Designing a minibinder against an Acinetobacter carboxypeptidase regulatory-like domain

A site built largely from β-strands poses a mixed chemical problem. Exposed backbone groups need hydrogen-bond partners in the right register, while neighbouring side chains may call for either a nonpolar cover or a complementary charge. An 88-residue minibinder was varied against such a site on a carboxypeptidase regulatory-like domain-containing protein from Acinetobacter. All structures and binding outcomes were computed, and none was measured in the laboratory.

Target sequence: MDKNIFLIPFFIFLTGCFPVYKTQKPQLTVNVVNERGVAIPKVKVVLVTSVRPAKIDDQYDEKYSNQIGVVNFEKQAQWKVESLMIHGVQFYDWHLCAAKEGYITQDFIVVTKNEQIKIILKQGNTPSRQYAYQC

Starting binder sequence: DVSIKSVKAKGNRATVTFTDGSKDTLTLKRDGNRPLPVSIIKDDGWEIIASPRLDPNDPDRFESVTVAAKNPKTGIVETQPADVPPAN

Modelled complex:
């Protein structure tokens, strides 16, 4: 047992491979309200997950707000083995997009793994086509 | 209680006004055709992130910005959009 404890870190160093705990999707509690603080049901909320530097297509998780204006996204995290020689370290970036007819679409970056978010939608039409995200 | 009162944007700058009268300005950034998020942390602990959007008809121009600000007392993130007026 004692000898194996010393050899494990040494062997990992020599291979350039190491286990990492990766949060692939954040835990989000989203409340969607209008400018008066009133909940808006049936708002499309899309969590967009991007991975860098790998050239993997973005993942889109589409949900709709409930009768009290709430959308929940559950955390996804797992252990992975990463090699610095083959793939490099992977980074996960997140964006939220919220859209409903009669409201101006919002999109913004999410930087933390666990957030409570209040989205305030303003009435109006989104004036132009979005570049990055489909809401 | 302190919250976002308004967000106004012009050119490459976004100004956030809070209900206590404080104001903060963020300089919007891009990497080619990719808008970049920018952030600041206020002295009172508010964390502000600006997420800009480029004009699809003129990618050299910012079209809008969404400001997300995290309340240090509650941990709740508030969001508010602002349009960037076109240049004259």

In the starting model, the binder's seventh strand paired through Val77 and Thr79 with the backbone of target Gln116 and Lys118. Its fifth and sixth strands faced the target stretch from Gln106 to Val111. Each trial changed the binder and compared the result with the current lead, initially the starting design.

In trial 1, Ser51Gln and Ala68Leu gave a much better predicted binding outlook. In the fifth strand, Gln51 kept the serine's hydrogen bond to the backbone of target Ile109 and lay against that residue instead of Phe108. In the sixth strand, Leu68 rested on target Phe108, which alanine had only grazed. Fuller coverage of this nonpolar pair may explain the gain, although neither change was isolated. Both were carried forward.

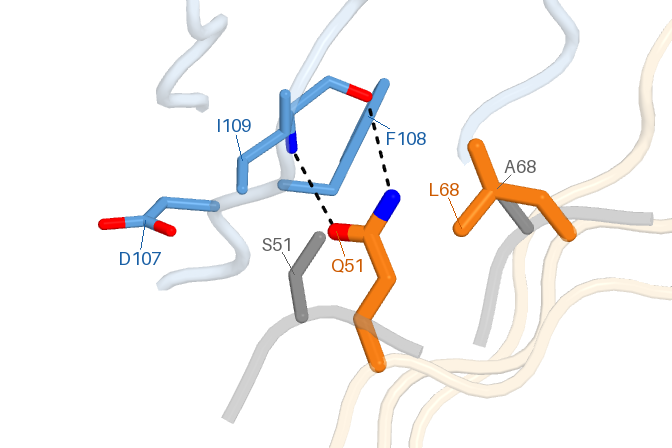
Ser51Gln and Ala68Leu beside target Asp107, Phe108 and Ile109, with old side chains in gray, new ones in orange and target residues in blue. These views use one predicted model apiece and draw its polar contacts as dashes; the discussion ignores those that don't recur across predictions.

Trial 2 examined Gln51Phe with Glu63Ser, and predicted binding was greatly diminished. No reliable complex emerged, so new contacts could not be read. Phenylalanine cannot supply the glutamine side chain's hydrogen bond to target Ile109, whereas Glu63 had only brushed target Gln130.

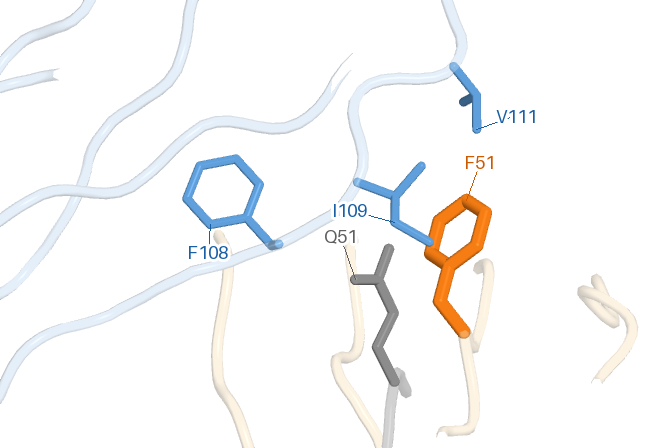
Gln51Phe near target Phe108, Ile109 and Val111.

Trial 3 flagged Leu68Phe with Ile76Met as probably far looser than the current lead. Leu68 had covered target Phe108, and Ile76 had leaned on target Gln116. Both replacements were nonpolar but differently shaped, and without a dependable pose the loss could not be assigned to either.

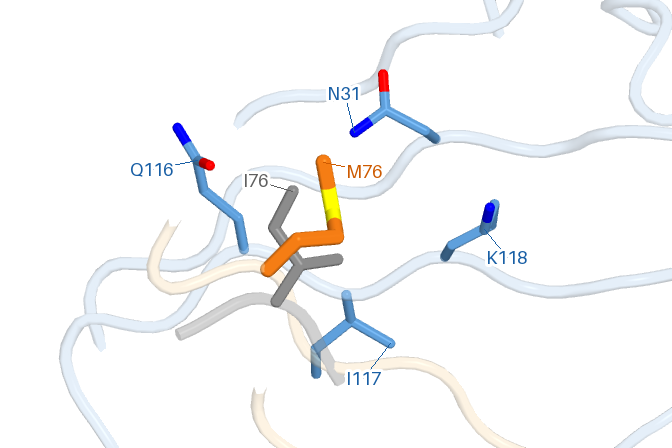
Ile76Met near target Gln116, Ile117 and Lys118.

In trial 4, the Gln51Tyr and Thr74Ser variant trailed the current lead by a wide margin in predicted binding. Its placement was uncertain. Loop residue Thr74 had made little contact with target Gln116, so suspicion again fell on an aromatic ring replacing the flexible amide beside target Ile109.

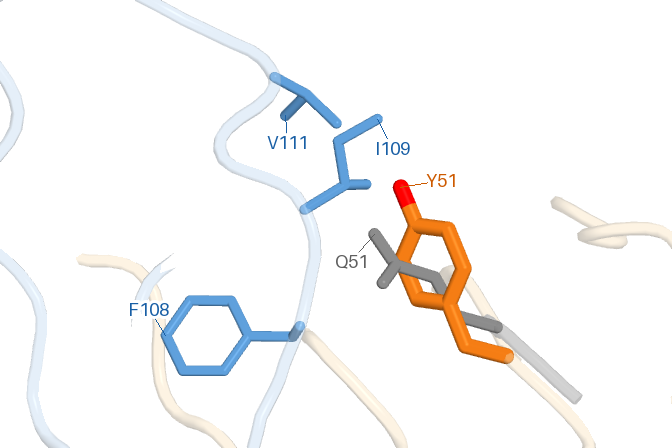
Gln51Tyr near target Phe108, Ile109 and Val111.

For Arg53Tyr with Val77Ile, in trial 5, the computed outlook was negative. Tyr53 kept a hydrogen bond to the backbone of target Asp107 but lost the arginine's salt bridge to that residue and its contact with target Tyr131. Ile77 preserved the strand pairing and additionally reached target Glu115, which evidently did not produce a net gain.

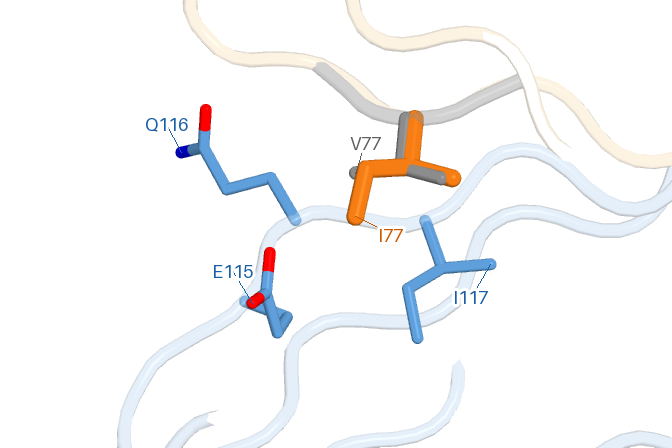
Val77Ile near target Glu115, Gln116 and Ile117.

Trial 6 tested Arg53Leu with Leu68Tyr, which sharply reduced predicted binding. The model could not settle on a complex. The changes removed a positive charge beside target Asp107 and put a larger, hydroxyl-bearing ring where leucine had met target Phe108, and either could have contributed.

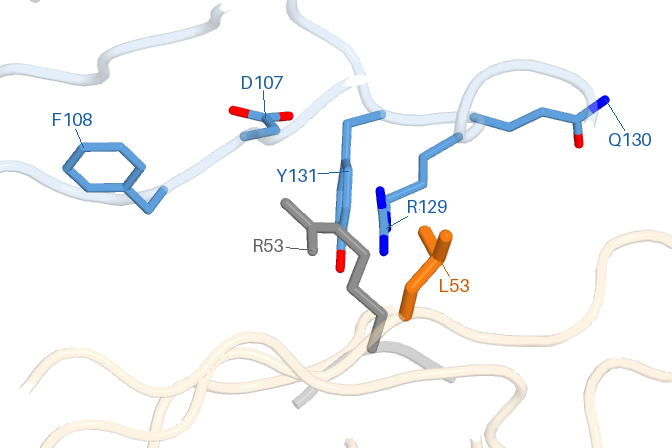
Arg53Leu near target Asp107, Phe108, Gln130 and Tyr131.

In trial 7, Arg53Lys with Lys70Gln was predicted to be looser than the current lead. Lys53 retained the salt bridge and hydrogen bond to target Asp107 but no longer lay against Tyr131. In the sixth strand, Gln70 gave up the lysine's salt bridge to target Glu115. Keeping the charge at position 53 was therefore not enough in this pairing.

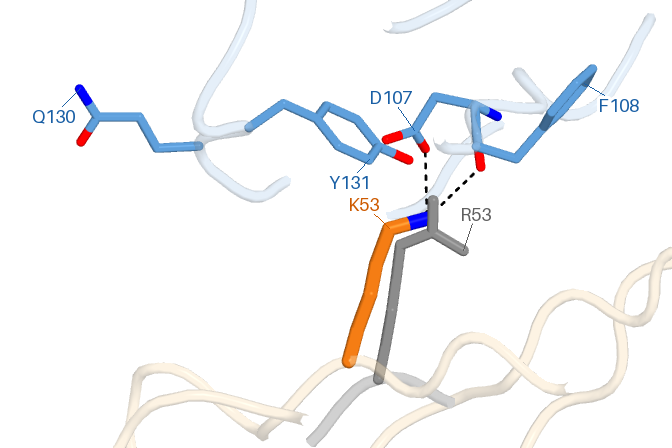
Arg53Lys near target Asp107, Phe108, Gln130 and Tyr131.

In trial 8, modelled binding by the Arg53Trp and Val77Met variant fell far behind that of the current lead. Trp53 touched target Asp107 without the former salt bridge or hydrogen bond, while Met77 reproduced the valine's contacts. The visible losses were thus at position 53, despite a new salt bridge between binder Glu63 and target Arg129.

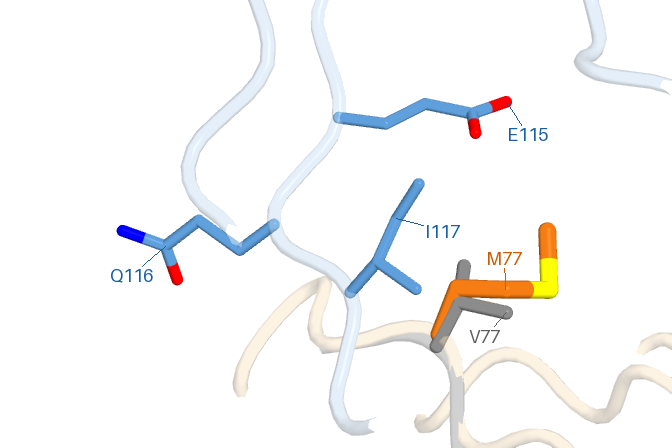
Val77Met near target Glu115, Gln116 and Ile117.

Trial 9 combined Thr66Val and Asp83Phe, and the predicted outlook was positive. Val66 kept the threonine's contact with target Phe108 while exchanging a hydroxyl for a methyl group. In the seventh strand, Asp83 had lacked a steady partner, but Phe83 settled against target Ile104 and Pro127, both suited to a nonpolar ring. Binder Glu78 also gained a salt bridge to target Lys118, and binder Gln80 a hydrogen bond to target Lys122. Both changes entered the current lead.

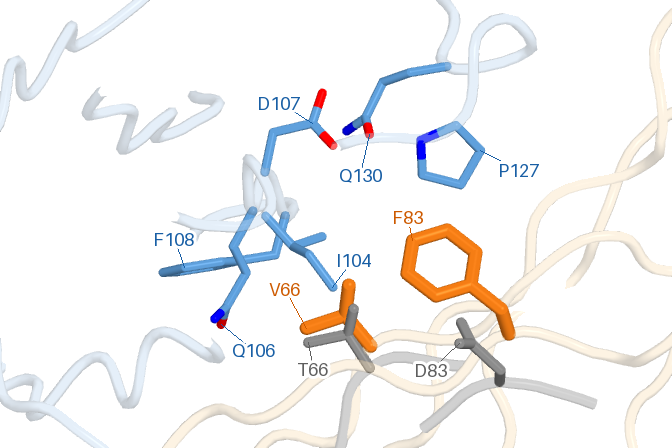
Thr66Val and Asp83Phe near target Ile104, Gln106, Phe108 and Pro127.

Trial 10 examined Leu68Ile with Glu78Val, and expected binding was strongly diminished. Ile68 still met target Phe108, though branching nearer the backbone may have altered the fit. Val78 touched target Lys118 and Ile120 but could not form the salt bridge, and the Gln80 hydrogen bond also disappeared. Added nonpolar contact apparently did not offset these losses.

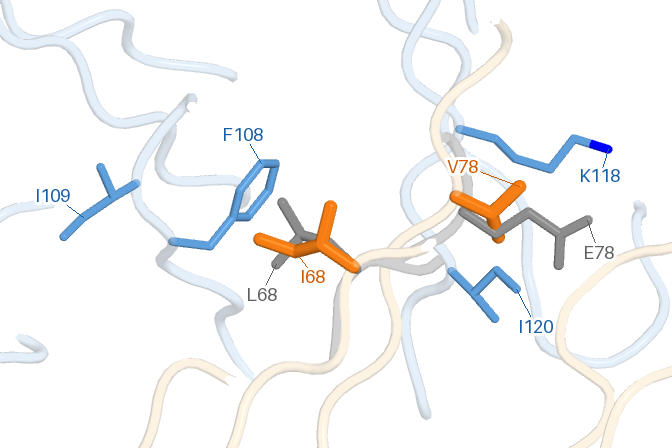
Glu78Val and Leu68Ile near target Phe108, Ile109, Lys118 and Ile120.

Trial 11 flagged Leu68Ala with Phe83Gly as probably much looser than the current lead. Ala68 no longer reached target Phe108, and Gly83 left target Ile104 and Pro127 without their partner. Uncovering both nonpolar patches was the likely cause, but their shares could not be separated.

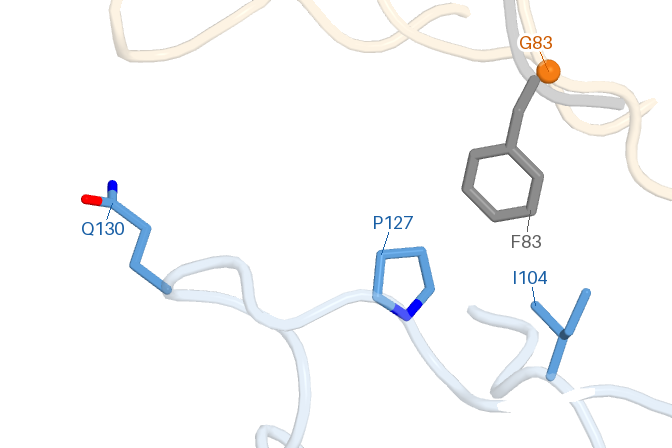
Phe83Gly near target Ile104, Pro127 and Gln130.

In trial 12, the Leu68Phe and Glu78Gln variant was predicted to lag far behind the current lead. Phe68 remained against target Phe108. Gln78, similar in size to glutamate but uncharged, touched target Lys118 without a salt bridge, and binder Gln80 and Pro81 lost their hydrogen bonds to target Lys122. The result fitted a preference for an acid at position 78, although position 68 had again changed alongside it.

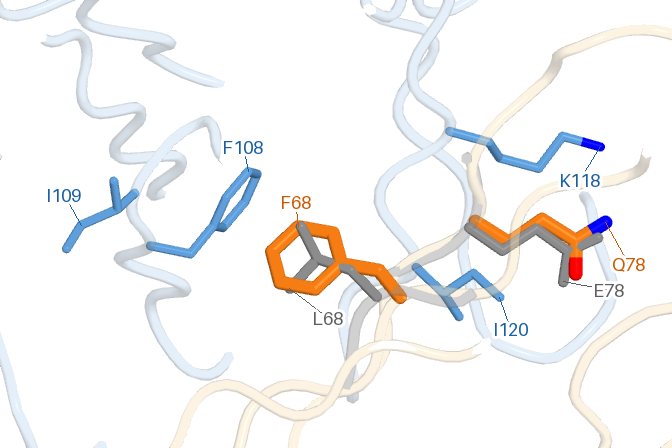
Glu78Gln and Leu68Phe near target Phe108, Ile109, Lys118 and Ile120.

For Val77Ala with Phe83Arg, in trial 13, the computed outlook was unfavourable. Ala77 maintained the pairing with target Gln116 and Lys118, as expected for bonds made by the backbone. Arg83 lost target Ile104 and only skimmed Pro127, and the Gln80 hydrogen bond was absent. Either the smaller side chain or the loss of the ring could have mattered.

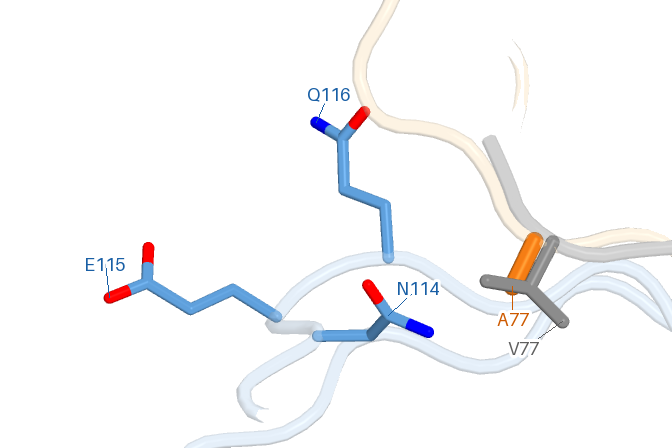
Val77Ala near target Asn114, Glu115 and Gln116.

Trial 14 tested Pro52Glu with Asp55Tyr, which greatly weakened predicted binding and left no trustworthy pose. Pro52 had lacked steady target contacts, and loop residue Asp55 had only brushed target Arg129, so contacts did not explain the loss. An effect on the shape of the fifth strand and its adjoining loop was possible.

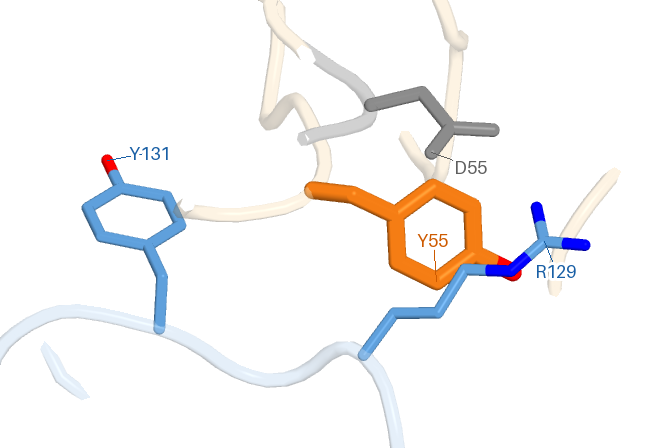
Asp55Tyr near target Arg129 and Tyr131, with the variant laid onto the earlier design's pose.

In trial 15, Gln51Phe with Phe83Tyr was predicted to be far looser than the current lead. Tyr83 preserved the contacts with target Ile104 and Pro127. Phe51 touched target Ile109 and Val111 but lost the hydrogen bond to the Ile109 backbone. Together with trials 2 and 4, this suggested that position 51 suited a flexible hydrogen-bonding side chain better than a ring.

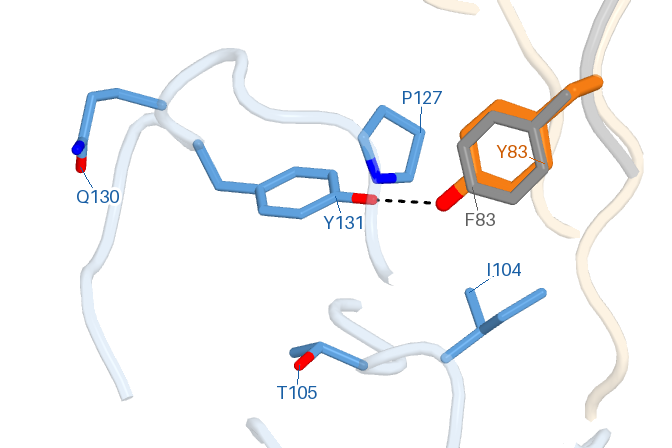
Phe83Tyr near target Ile104, Thr105 and Pro127.

In trial 16, modelled binding by the Ile49Thr and Val66Leu variant resembled that of the current lead. Thr49 gave up a marginal contact with target Val111, while Leu66 kept target Phe108 and also reached Gln106. Both positions seemed tolerant, unless opposing effects cancelled. Neither change was kept.

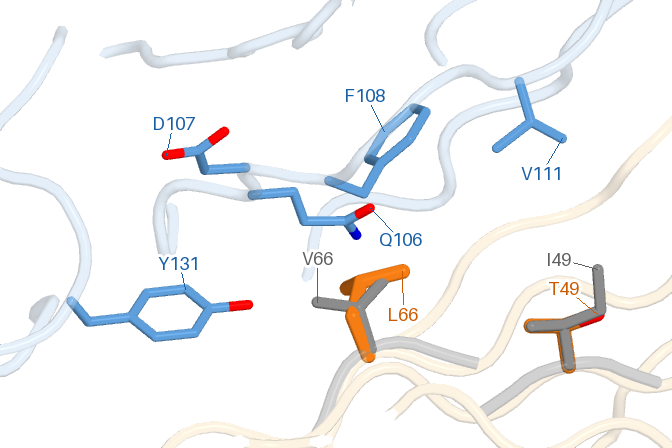
Val66Leu and Ile49Thr near target Gln106, Phe108 and Val111.

For Arg53Asn with Pro56Asp, in trial 17, the predicted outlook was neutral. Asn53 lost the salt bridge to target Asp107 and the hydrogen bond to Tyr131, and Asp56 only grazed target Gln130. The salt bridge was therefore dispensable in this setting, and its loss may not account for the earlier setbacks. The contacts did not show why this pair was tolerated, and it was not adopted.

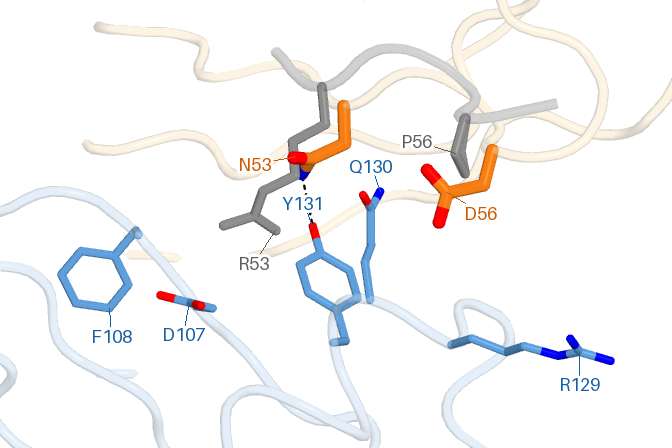
Arg53Asn and Pro56Asp near target Asp107, Arg129, Gln130 and Tyr131.

Trial 18 examined Pro56Met with Pro81Gln, and predicted binding was enhanced. Loop residue Met56 lay against target Gln130, where proline had only brushed Arg129. In the seventh strand, Gln81 kept the contact with target Gln106 and the backbone hydrogen bond to Lys122, and added a hydrogen bond to the Thr105 backbone. The longer side chains plausibly extended the interface, although binder Gln80 traded its hydrogen bond for contact with target Ile120. Both changes were carried forward.

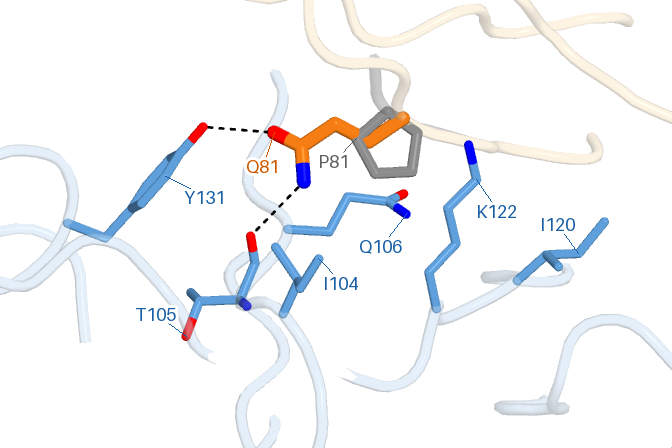
Pro81Gln near target Thr105, Gln106, Ile120 and Lys122.

Trial 19 flagged Glu78Asp with Phe83Arg as probably indistinguishable from the current lead. The shorter Asp78 preserved the salt bridge to target Lys118 and touched Ile120. Arg83 found no steady partner, and binder Gln81 lost its contacts with target Thr105 and Gln106. New contacts from binder Ile4 and Val7 to target Ile120 and Lys122 may have compensated, so the ring at position 83 was not essential here. Neither change was retained.

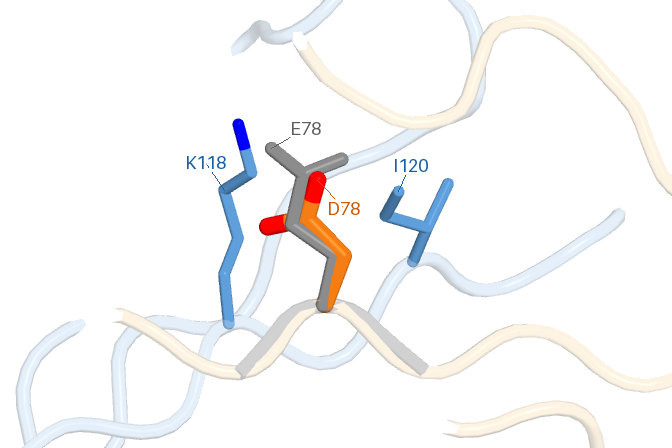
Glu78Asp near target Lys118 and Ile120.

The best design overall came from trial 18 and carried Ser51Gln, Pro56Met, Thr66Val, Ala68Leu, Pro81Gln and Asp83Phe. Its interface was modelled with confidence, and its predicted binding was far better than that of the starting design.

Final binder sequence: DVSIKSVKAKGNRATVTFTDGSKDTLTLKRDGNRPLPVSIIKDDGWEIIAQPRLDMNDPDRFESVVVLAKNPKTGIVETQQAFVPPAN

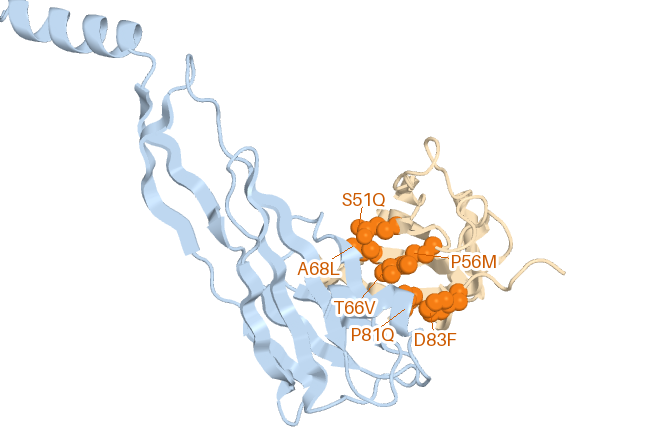
The final complex, with the target in pale blue, the binder in pale orange and side chains that differ from the start as orange spheres.

The predictions favoured a binder whose Val77 and Thr79 paired with the backbone of target Gln116, Lys118 and Ile120, with an acid at position 78 facing Lys118. Target Phe108 was best covered by leucine at binder position 68, supported by valine or leucine at 66. Glutamines at 51 and 81 supplied hydrogen bonds to the backbone of target Ile109 and Thr105. Phenylalanine at 83 suited target Ile104 and Pro127, and methionine at 56 reached target Gln130. Arginine at 53 complemented target Asp107, although both it and Phe83 could be replaced in particular combinations.

The predictions disfavoured aromatic rings at 51, bulky hydrophobic residues at 53, loss of the negative charge at 78, any tested replacement of Leu68 or Val77, and the joint change of Pro52 and Asp55. Because every trial paired its changes, these preferences remained inferences, firmest where a pattern recurred with different partners.